# Side-chain replacements in an antibody Fv against a Mesorhizobium DUF982 protein

## The starting design

The starting design was an antibody Fv modelled across the helices and an adjoining loop of a DUF982 domain-containing protein from an unclassified Mesorhizobium. No affinity was measured here; the structures and outcomes are all computed predictions.

Target sequence, possibly one domain of the protein: MRSKRFRKPVVVQPGRIDRDRVVASVFDAADVLLHEWPRPHSPMRRRALEACLAVLRDQKPPRIARQAFVTAAKDARILLRDPG

Starting design: VH: EVQLVQSGAEVKKPGESLKISCKGSGYTPIIPYDGWVRQMPGKGLEWMGYIGLNSGRTRYSEKFKVQVTISADKSISTAYLQWSSLKASDTAMYYCARNGDIDSLLDILAVWGQGTLVTVSS VL: DIVMTQTPLSLSVTPGQPASISCRSSQSLLGIDGYTYLHWYLQKPGQSPQLLIYEVSNRFSGVPDRFSGSGSGTDFTLKISRVEAEDVGVYYCMQWYGWRPTFGQGTKVEIK

Here is the predicted structure of the unmutated complex.
Amino acid sequence: MRSKRFRKPVVVQPGRIDRDRVVASVFDAADVLLHEWPRPHSPMRRRALEACLAVLRDQKPPRIARQAFVTAAKDARILLRDPG
Amino acid sequence: EVQLVQSGAEVKKPGESLKISCKGSGYTPIIPYDGWVRQMPGKGLEWMGYIGLNSGRTRYSEKFKVQVTISADKSISTAYLQWSSLKASDTAMYYCARNGDIDSLLDILAVWGQGTLVTVSS
Amino acid sequence: DIVMTQTPLSLSVTPGQPASISCRSSQSLLGIDGYTYLHWYLQKPGQSPQLLIYEVSNRFSGVPDRFSGSGSGTDFTLKISRVEAEDVGVYYCMQWYGWRPTFGQGTKVEIK
Repeated sequence: MRSKRFRKPVVVQPGRIDRDRVVASVFDAADVLLHEWPRPHSPMRRRALEACLAVLRDQKPPRIARQAFVTAAKDARILLRDPG
Repeated sequence: EVQLVQSGAEVKKPGESLKISCKGSGYTPIIPYDGWVRQMPGKGLEWMGYIGLNSGRTRYSEKFKVQVTISADKSISTAYLQWSSLKASDTAMYYCARNGDIDSLLDILAVWGQGTLVTVSS
Repeated sequence: DIVMTQTPLSLSVTPGQPASISCRSSQSLLGIDGYTYLHWYLQKPGQSPQLLIYEVSNRFSGVPDRFSGSGSGTDFTLKISRVEAEDVGVYYCMQWYGWRPTFGQGTKVEIK
């Protein structure tokens, strides 16, 4: 079974500063995109969700979801840390 | 097909604690979350909060944030709604509901449990 | 939170006749992604709610084509082209555009 973890976590701040989220897996990324994402939603959110689903269905490697997630987080202005 | 089965009806006194459950069986969405909805006698639907089953992360309606606790055990596909001290005003039907497939049914509650009637009387 | 207002709150319909239910939101439900986060549920007597229409106009699996949804922005309509006895119950609109979903008050549909 393939790992769904990111090699390097992403840190986002979807709300207040004391509510940082460490995103270490495709499951974490999808959960943040679904339930904690800032409104209004942009097309980049939906694209990142689609990438996460592709990984969860074993169609793509986790780095594809990570890249799409980081792009969406930049677009939504919630990205705090991306060590690569 | 997915089914949500809730725990049975409860009759309680004010001040007692209560934890009710909602167990899923059959197909589960890849990223499941469960919502809890209250319906007071003769009234409409009120969303109480939800929990992501994989992450354990919760979001509450402001009205219910301090009144209830939502938790989950993903190993058995079960969400819980819990009161530390019931009031007579908590008398209601409580439904759980789960999202559909993430591809096509984002941000909706597609599957509903049968409801748990909670009666709180002195 | 976003307030959802349904009209009418009660509706009596002769079998075979159309029915129409209005739902208005306190703010636009249209996202920048082009999707509108408005859904319709039916609660039949003694039953749990069931999803009818998602994202304004898409019928959920198993929902008859006599049910249709329309609208945009803040104004939405659910129509039943020919009401049948099995359509009796309370209809709710629900939004999940905001951080927290909210329901309309419900519209009770009865057969006269």

HC and LC mark the binder's heavy and light chains, each numbered sequentially rather than by an antibody scheme.

The heavy chain lay mainly over the helices. HC Ile30 and Ile31 covered a patch around target Ala30, Leu34 and Leu56, while HC Tyr33 and Tyr50 rested against target His35. HC Ser55 and Arg57 both reached target Asp31, and HC Asp103 and Asp107 formed salt bridges with target Arg57 and Arg45, respectively. The light chain followed the target from the loop at Glu36 to the helix at Arg46, with LC Ile32 and Asp33 making backbone hydrogen bonds to target His41.

Each trial was made from, and compared with, the parent sequence, meaning the best design up to that point.

## Trial 1: HC I31R + L106V

Carrying HC I31R + L106V, the binder was predicted to hold the target more weakly than the parent sequence did. HC Ile31 in CDR-H1 had nestled against target Ala30, Leu34 and Leu56, while HC Leu106 in CDR-H3 only grazed the surface. The variant could not be placed reliably, so its contacts are unknown. A charge on that nonpolar patch is a plausible cost, but neither replacement was isolated.

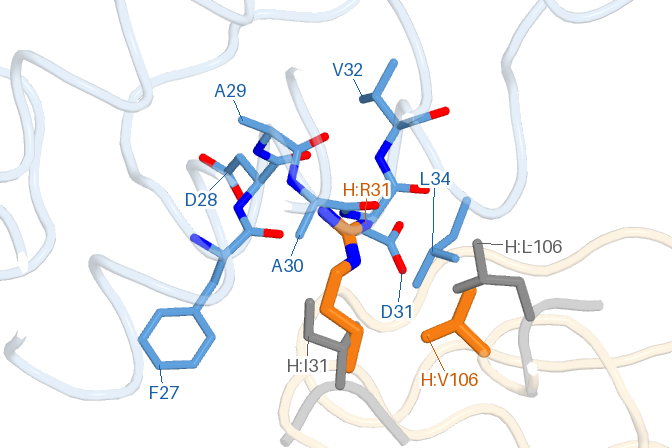
HC I31R + L106V laid onto the parent's pose near target Ala30 and Leu34, with old side chains gray, new ones orange and target residues blue. Dashes in these pictures mark polar contacts in a single prediction; a bond that most other predictions lack is treated as absent in the text.

## Trial 2: HC D103V

HC D103V was tried, and modelled binding rose sharply. The CDR-H3 aspartate had formed a salt bridge with target Arg57, whereas valine settled against target Arg46, Leu49 and Glu50. The backbone of HC Asp101 now bonded to target Arg57, and HC Ile31 shifted from target Leu34 to Leu53. A compact nonpolar group probably suits this helix face better than a carboxylate, which is costly to strip of water. The variant became the parent sequence.

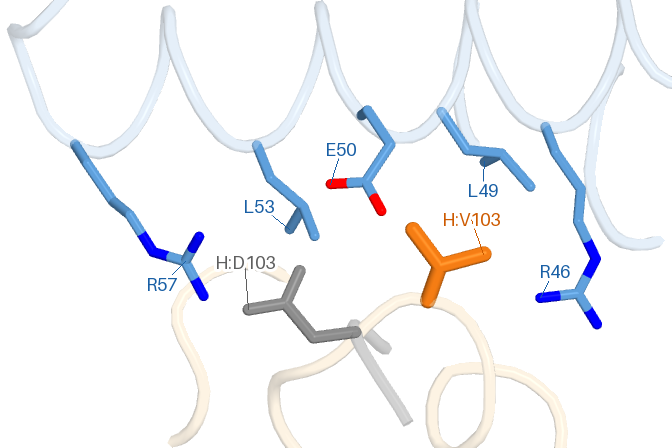
HC D103V with target Arg46, Leu49, Glu50, Leu53 and Arg57.

## Trial 3: HC D101N

In comparison to the parent sequence, the binder carrying HC D101N showed essentially no change in predicted affinity. Both residues at this CDR-H3 position hydrogen-bonded to target Arg57 through the binder's backbone, which may explain why the side-chain charge mattered little. The replacement was not kept.

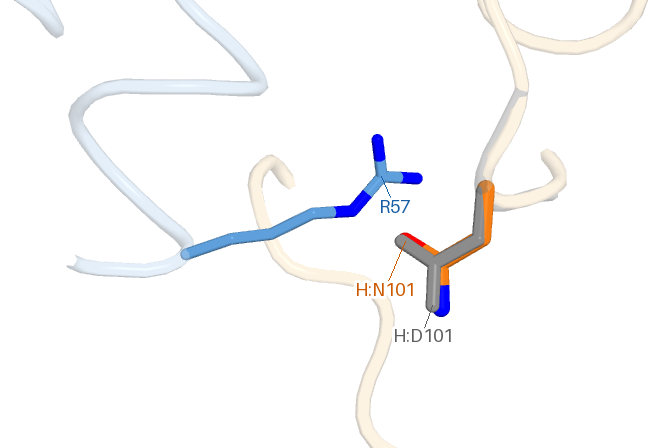
HC D101N beside target Arg57.

## Trial 4: LC W96E

With LC W96E, computed affinity for the target worsened. The CDR-L3 tryptophan had leaned on target His35, but glutamate left that contact and only brushed target Arg39. The salt bridge of HC Arg57 also moved from target Glu36 to Asp28. The acid apparently offered nothing to replace the ring's packing, and the parent sequence stood.

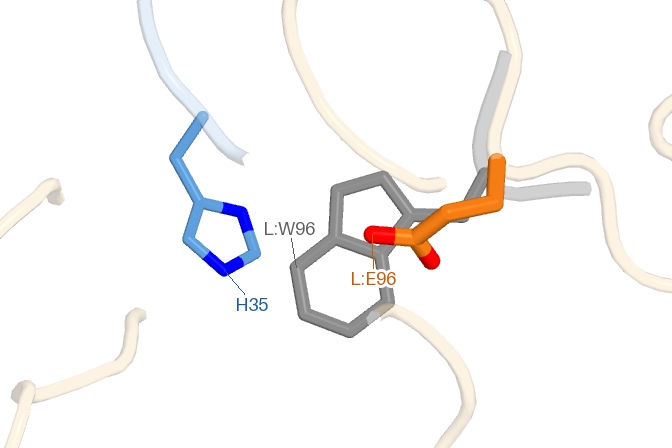
LC W96E beside target His35.

## Trial 5: LC D33N

Carrying LC D33N, the binder formed a far weaker predicted interaction than the parent sequence. In the parent, this CDR-L1 aspartate lay along target His41, Ser42 and Pro43 and paired with target Arg46. Asparagine stayed against the first three but lost the arginine, and HC Tyr33 lost its hydrogen bonds to target Asp31. Since the two side chains are alike in size, the carboxylate probably mattered, perhaps by helping to seat the whole Fv. Aspartate was retained.

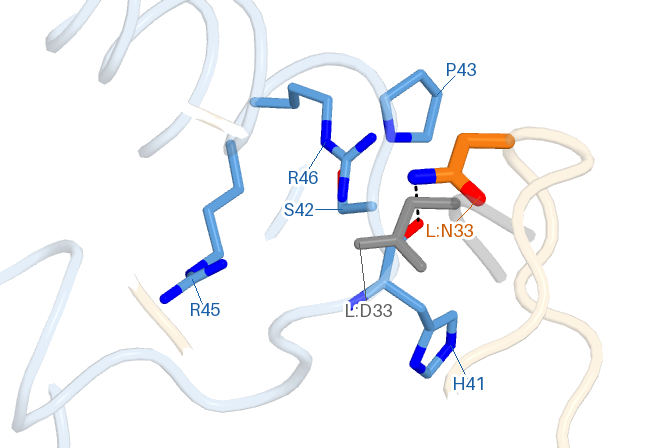
LC D33N with target His41, Ser42, Pro43 and Arg46.

## Trial 6: HC I30P + S104G

When HC I30P + S104G was tried, modelled binding held steady. Proline in CDR-H1 kept the contact with target Leu56 and exchanged target Met1 for Leu53. Glycine in CDR-H3 gave up the serine's hydrogen bond to target Arg46, and LC Asp33 lost its salt bridge to the same residue. Either those links were dispensable or the new packing offset them. Neither replacement was carried forward.

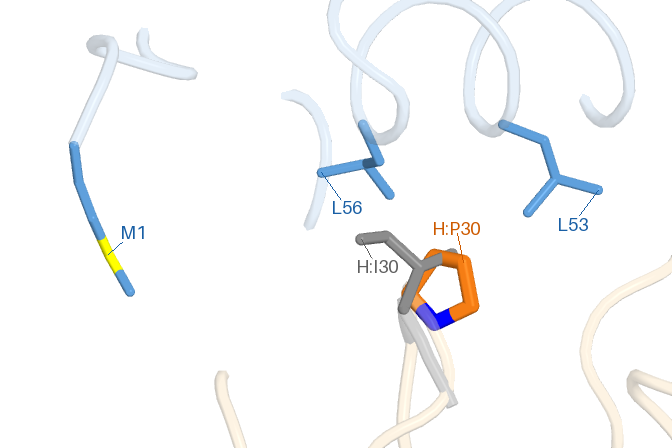
HC I30P with target Met1, Leu53 and Leu56.

## Trial 7: HC S55D + V103E

Compared with the parent sequence, the binder carrying HC S55D + V103E showed a large loss of predicted affinity. HC Ser55 in CDR-H2 had hydrogen-bonded to target Asp31, and HC Val103 had touched target Arg46, Leu49 and Glu50. No dependable structure emerged for the variant. In the old pose each new acid would sit near a target acid, so repulsion is a reasonable guess. The pair was dropped.

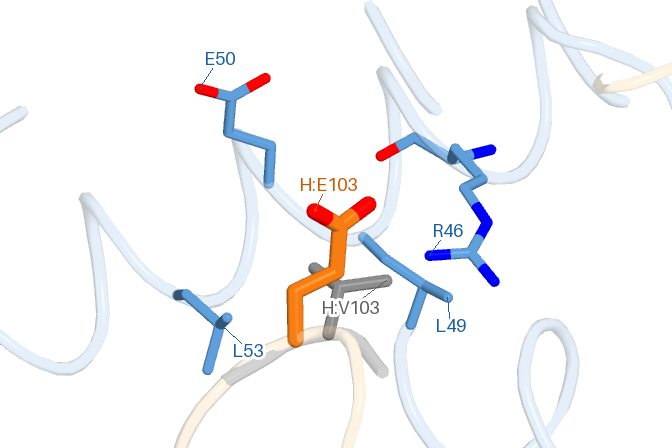
HC V103E with target Arg46, Leu49, Glu50 and Leu53.

## Trial 8: HC I30L + S55T

With HC I30L + S55T, predicted affinity improved. HC Ile30 had touched target Met1 and Leu56, while leucine lay along target Leu53, Leu56 and Arg57. HC Thr55 preserved the hydrogen bond to target Asp31 and added packing against that residue and target Phe27. Both changes seem to have tightened the fit against the helices, though their contributions cannot be separated. Both entered the parent sequence.

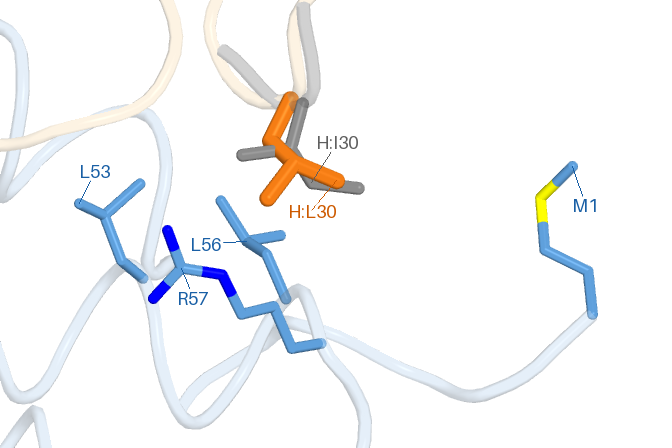
HC I30L with target Met1, Leu53, Leu56 and Arg57.

## Trial 9: HC L106G + LC Y35P

Carrying HC L106G + LC Y35P, the binder was expected to bind far more weakly than the parent sequence. HC Leu106 had by now settled on target Leu34 and Leu53, and LC Tyr35 in CDR-L1 lay against target Arg46. Glycine and proline scarcely reached the target, and HC Leu30 and Ile31 both slipped off target Leu53. Lost packing and altered loop shape could each have contributed. Neither replacement was kept.

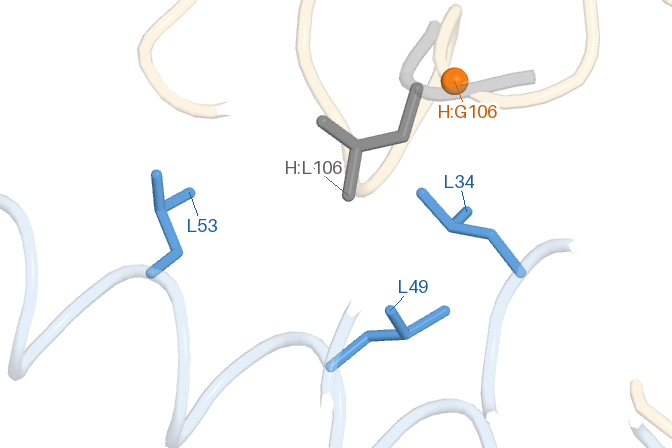
HC L106G with target Leu34, Leu49 and Leu53.

## Trial 10: HC V103H

HC V103H was tried, and binding dropped in the model. Histidine stayed against target Arg46 and Glu50 and hydrogen-bonded to the arginine, but lost valine's contact with target Leu49. Nearby, HC Asp101 and Ser104 lost their hydrogen bonds to the target. The larger, more polar ring probably fitted the helix less well, so valine remained.

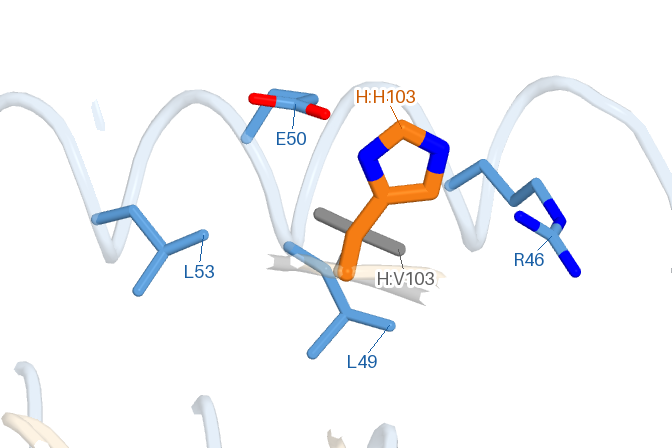
HC V103H with target Arg46, Leu49, Glu50 and Leu53.

## Trial 11: LC I32S

Relative to the parent sequence, the binder carrying LC I32S showed about the same computed affinity. Like isoleucine, serine touched target Pro40 and made a backbone-to-backbone hydrogen bond with target His41. This CDR-L1 position appears to work mainly through its main chain. The parent sequence was unchanged.

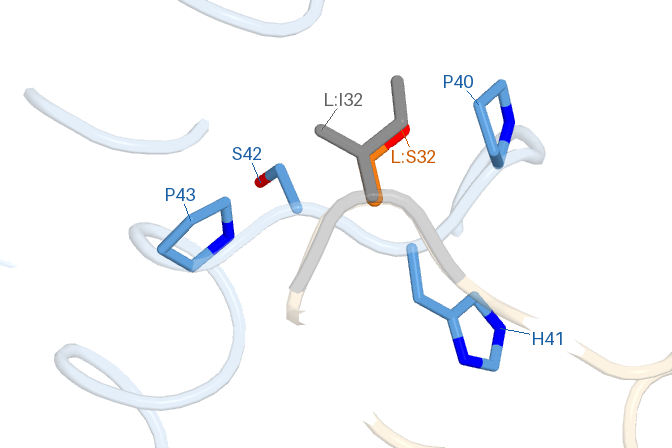
LC I32S with target Pro40, His41, Ser42 and Pro43.

## Trial 12: LC W96K

With LC W96K, modelled affinity for the target improved. Where tryptophan had simply rested on target His35, lysine hydrogen-bonded to it and to the backbone of target Leu34. LC Ile2 and Gln27 also gained contacts with target Arg39, although LC Trp99 left target Trp37 and Pro38. Together with the glutamate result, this suggests a site suited to a long, flexible hydrogen-bond donor. Lysine joined the parent sequence.

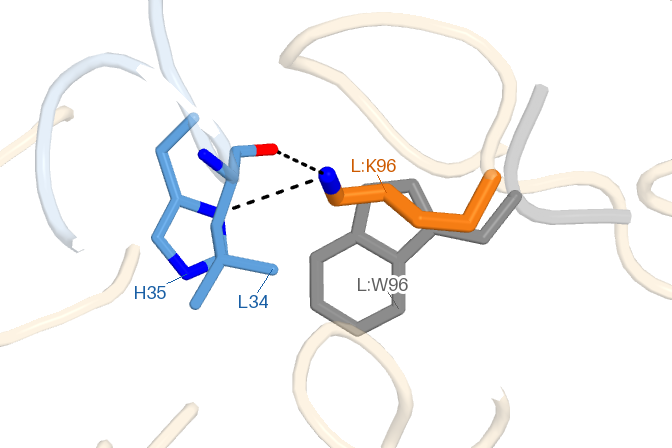
LC W96K with target Leu34 and His35.

## Trial 13: HC Y50Q + LC D33N

Carrying HC Y50Q + LC D33N, the binder formed a much weaker modelled interaction than the parent sequence. Glutamine in CDR-H2 replaced the tyrosine's packing on target His35 with a hydrogen bond. LC Asn33 again lacked the salt bridge to target Arg46, and HC Tyr33 again let go of target Asp31. LC D33N alone had been very costly and could account for this result, leaving the effect of HC Y50Q unknown. Both were set aside.

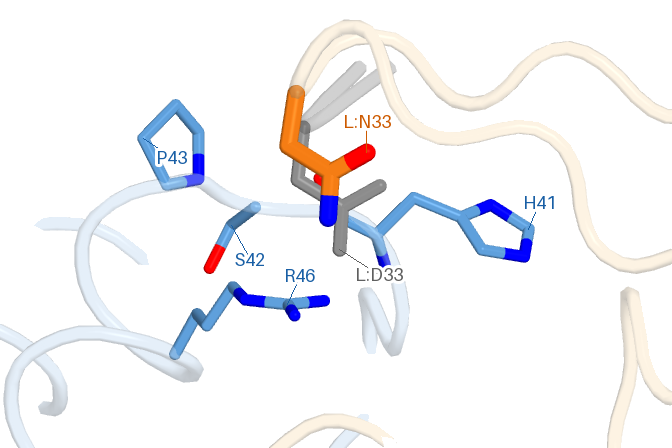
LC D33N with target His41, Ser42, Pro43 and Arg46.

## Trial 14: HC D101S + L106N

When HC D101S + L106N was tried, predicted binding fell. HC Ser101 made no lasting contact, so the backbone bond to target Arg57 disappeared. HC Asn106 only skimmed target Leu34, where leucine had covered both target Leu34 and Leu53. A polar amide is probably a poor partner for two leucines, though the trial did not separate the replacements. The parent sequence stood.

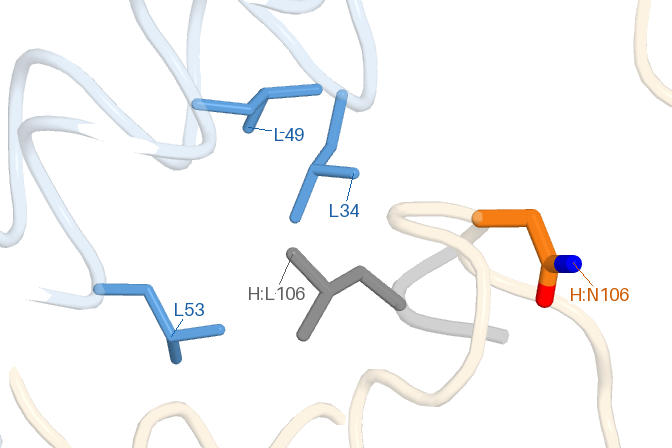
HC L106N with target Leu34, Leu49 and Leu53.

## Trial 15: HC R57H + LC E55Q

In comparison to the parent sequence, the binder carrying HC R57H + LC E55Q showed no clear change in predicted affinity. HC Arg57 in CDR-H2 had paired with target Glu36 but sat near the like charge of target Arg21. Histidine hydrogen-bonded to that glutamate and presumably eased the repulsion.

In CDR-L2, glutamine gave up a salt bridge to target Arg46, as did LC Asp33 nearby. Gains and losses may have cancelled. Still, as in trial 6, the LC Asp33 bridge vanished at no net cost, so its loss does not fully explain LC D33N. Neither replacement was kept.

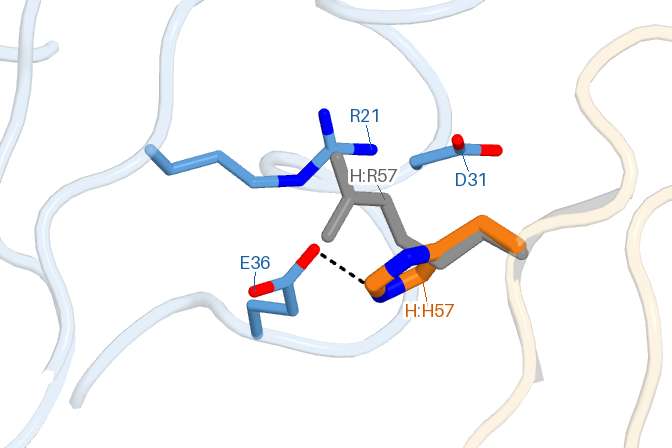
HC R57H with target Arg21, Asp31 and Glu36.

## Trial 16: HC I31L

With HC I31L, computed affinity was maintained. Leucine kept the isoleucine's contacts with target Ala30 and Leu56 and traded target Leu53 for Phe27. This nonpolar patch seems to accept either shape of aliphatic side chain. Isoleucine stayed in the parent sequence.

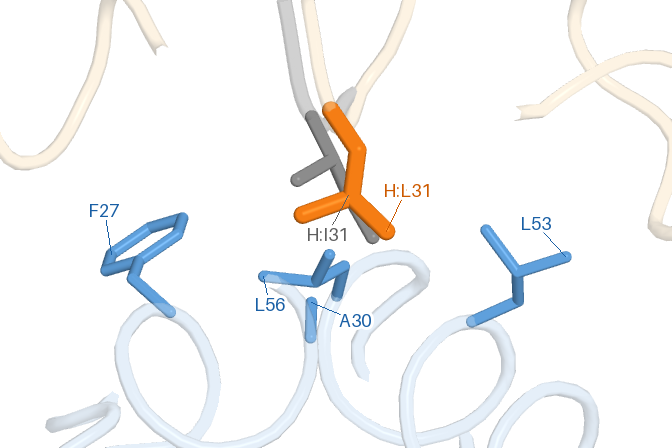
HC I31L with target Phe27, Ala30, Leu53 and Leu56.

## Trial 17: HC V103E

Carrying HC V103E, the binder formed a weaker predicted interaction than the parent sequence. Glutamate left target Arg46, Leu49 and Glu50 to lie on target Leu53 and pair with target Arg57, the original aspartate's partner. HC Tyr33 also lost its hold on target Asp31. For both acids, that salt bridge was apparently worth less than valine's packing. Valine was retained.

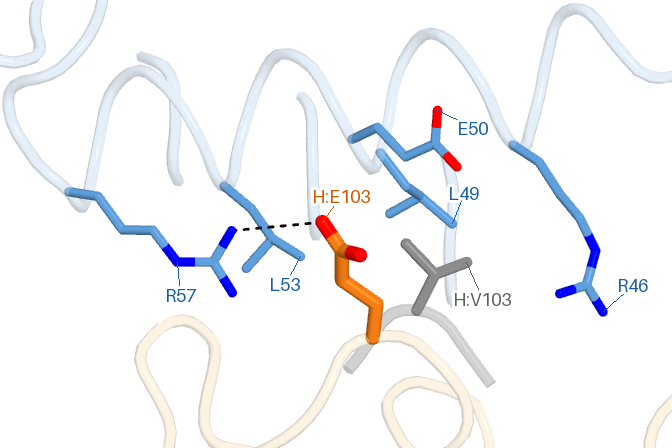
HC V103E with target Arg46, Leu49, Glu50, Leu53 and Arg57.

## Trial 18: LC D33E + Y37A

LC D33E + Y37A was tried, and modelled binding dropped. The longer acid kept its backbone bond to target His41 but paired with target Arg39 instead of Arg46, leaving target Ser42 and Pro43. Alanine, also in CDR-L1, removed the tyrosine's hydrogen bond to target Arg46, and HC Ser104 lost its own. Taking several partners from that arginine at once may explain the decline, though neither replacement was tested alone. The pair was not kept.

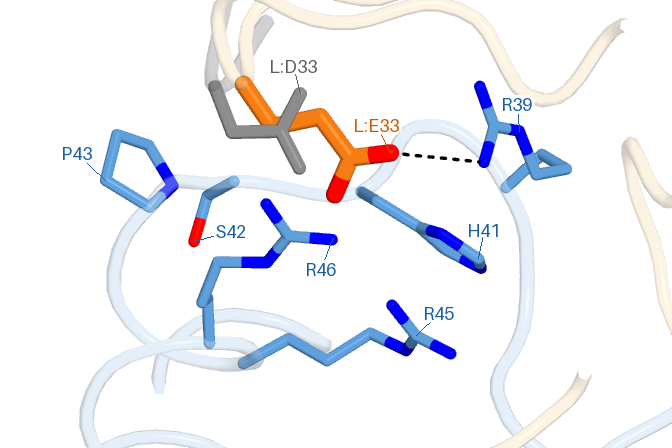
LC D33E with target Arg39, His41, Ser42, Pro43 and Arg46.

## The final design

The best design was the one from trial 12, carrying HC I30L + S55T + D103V and LC W96K. It was predicted to bind far better than the starting design, and its interface was modelled with confidence.

Final design: VH: EVQLVQSGAEVKKPGESLKISCKGSGYTPLIPYDGWVRQMPGKGLEWMGYIGLNTGRTRYSEKFKVQVTISADKSISTAYLQWSSLKASDTAMYYCARNGDIVSLLDILAVWGQGTLVTVSS VL: DIVMTQTPLSLSVTPGQPASISCRSSQSLLGIDGYTYLHWYLQKPGQSPQLLIYEVSNRFSGVPDRFSGSGSGTDFTLKISRVEAEDVGVYYCMQKYGWRPTFGQGTKVEIK

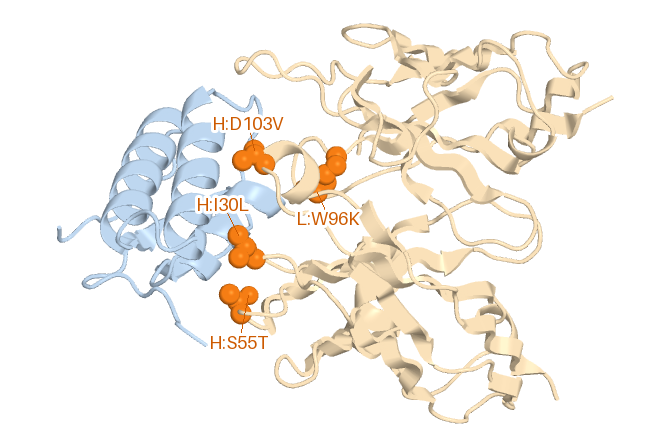
The whole final complex, with the target pale blue, the binder pale orange and the side chains that differ from the start as orange spheres.

## What this target wants from a binder

On the target's helices, the predictions favor aliphatic side chains. The clearest case is valine at HC 103, against target Arg46, Leu49 and Glu50. Leucine or isoleucine suits HC 31. Paired replacements also point to leucine at HC 30 and HC 106, over the patch formed by target Leu34, Leu53 and Leu56.

Around that patch, they favor well-placed polar groups: lysine at LC 96 for target His35 and the Leu34 backbone, and aspartate at LC 33 along target His41 to Arg46. Threonine at HC 55 and tyrosine at HC 33 hold target Asp31 in the model, although the first was introduced only in a pair and the second was never varied. LC 32 and HC 101, which bond through their backbones, tolerated serine and asparagine, respectively.

The predictions argue against an acid or histidine at HC 103, glutamate at LC 96 and asparagine at LC 33. On the weaker evidence of paired replacements, they also discourage arginine at HC 31, an acid at HC 55, glycine or asparagine at HC 106, and removal of LC Tyr35 or Tyr37. A new salt bridge or hydrogen bond is best judged by the packing and neighboring contacts it displaces.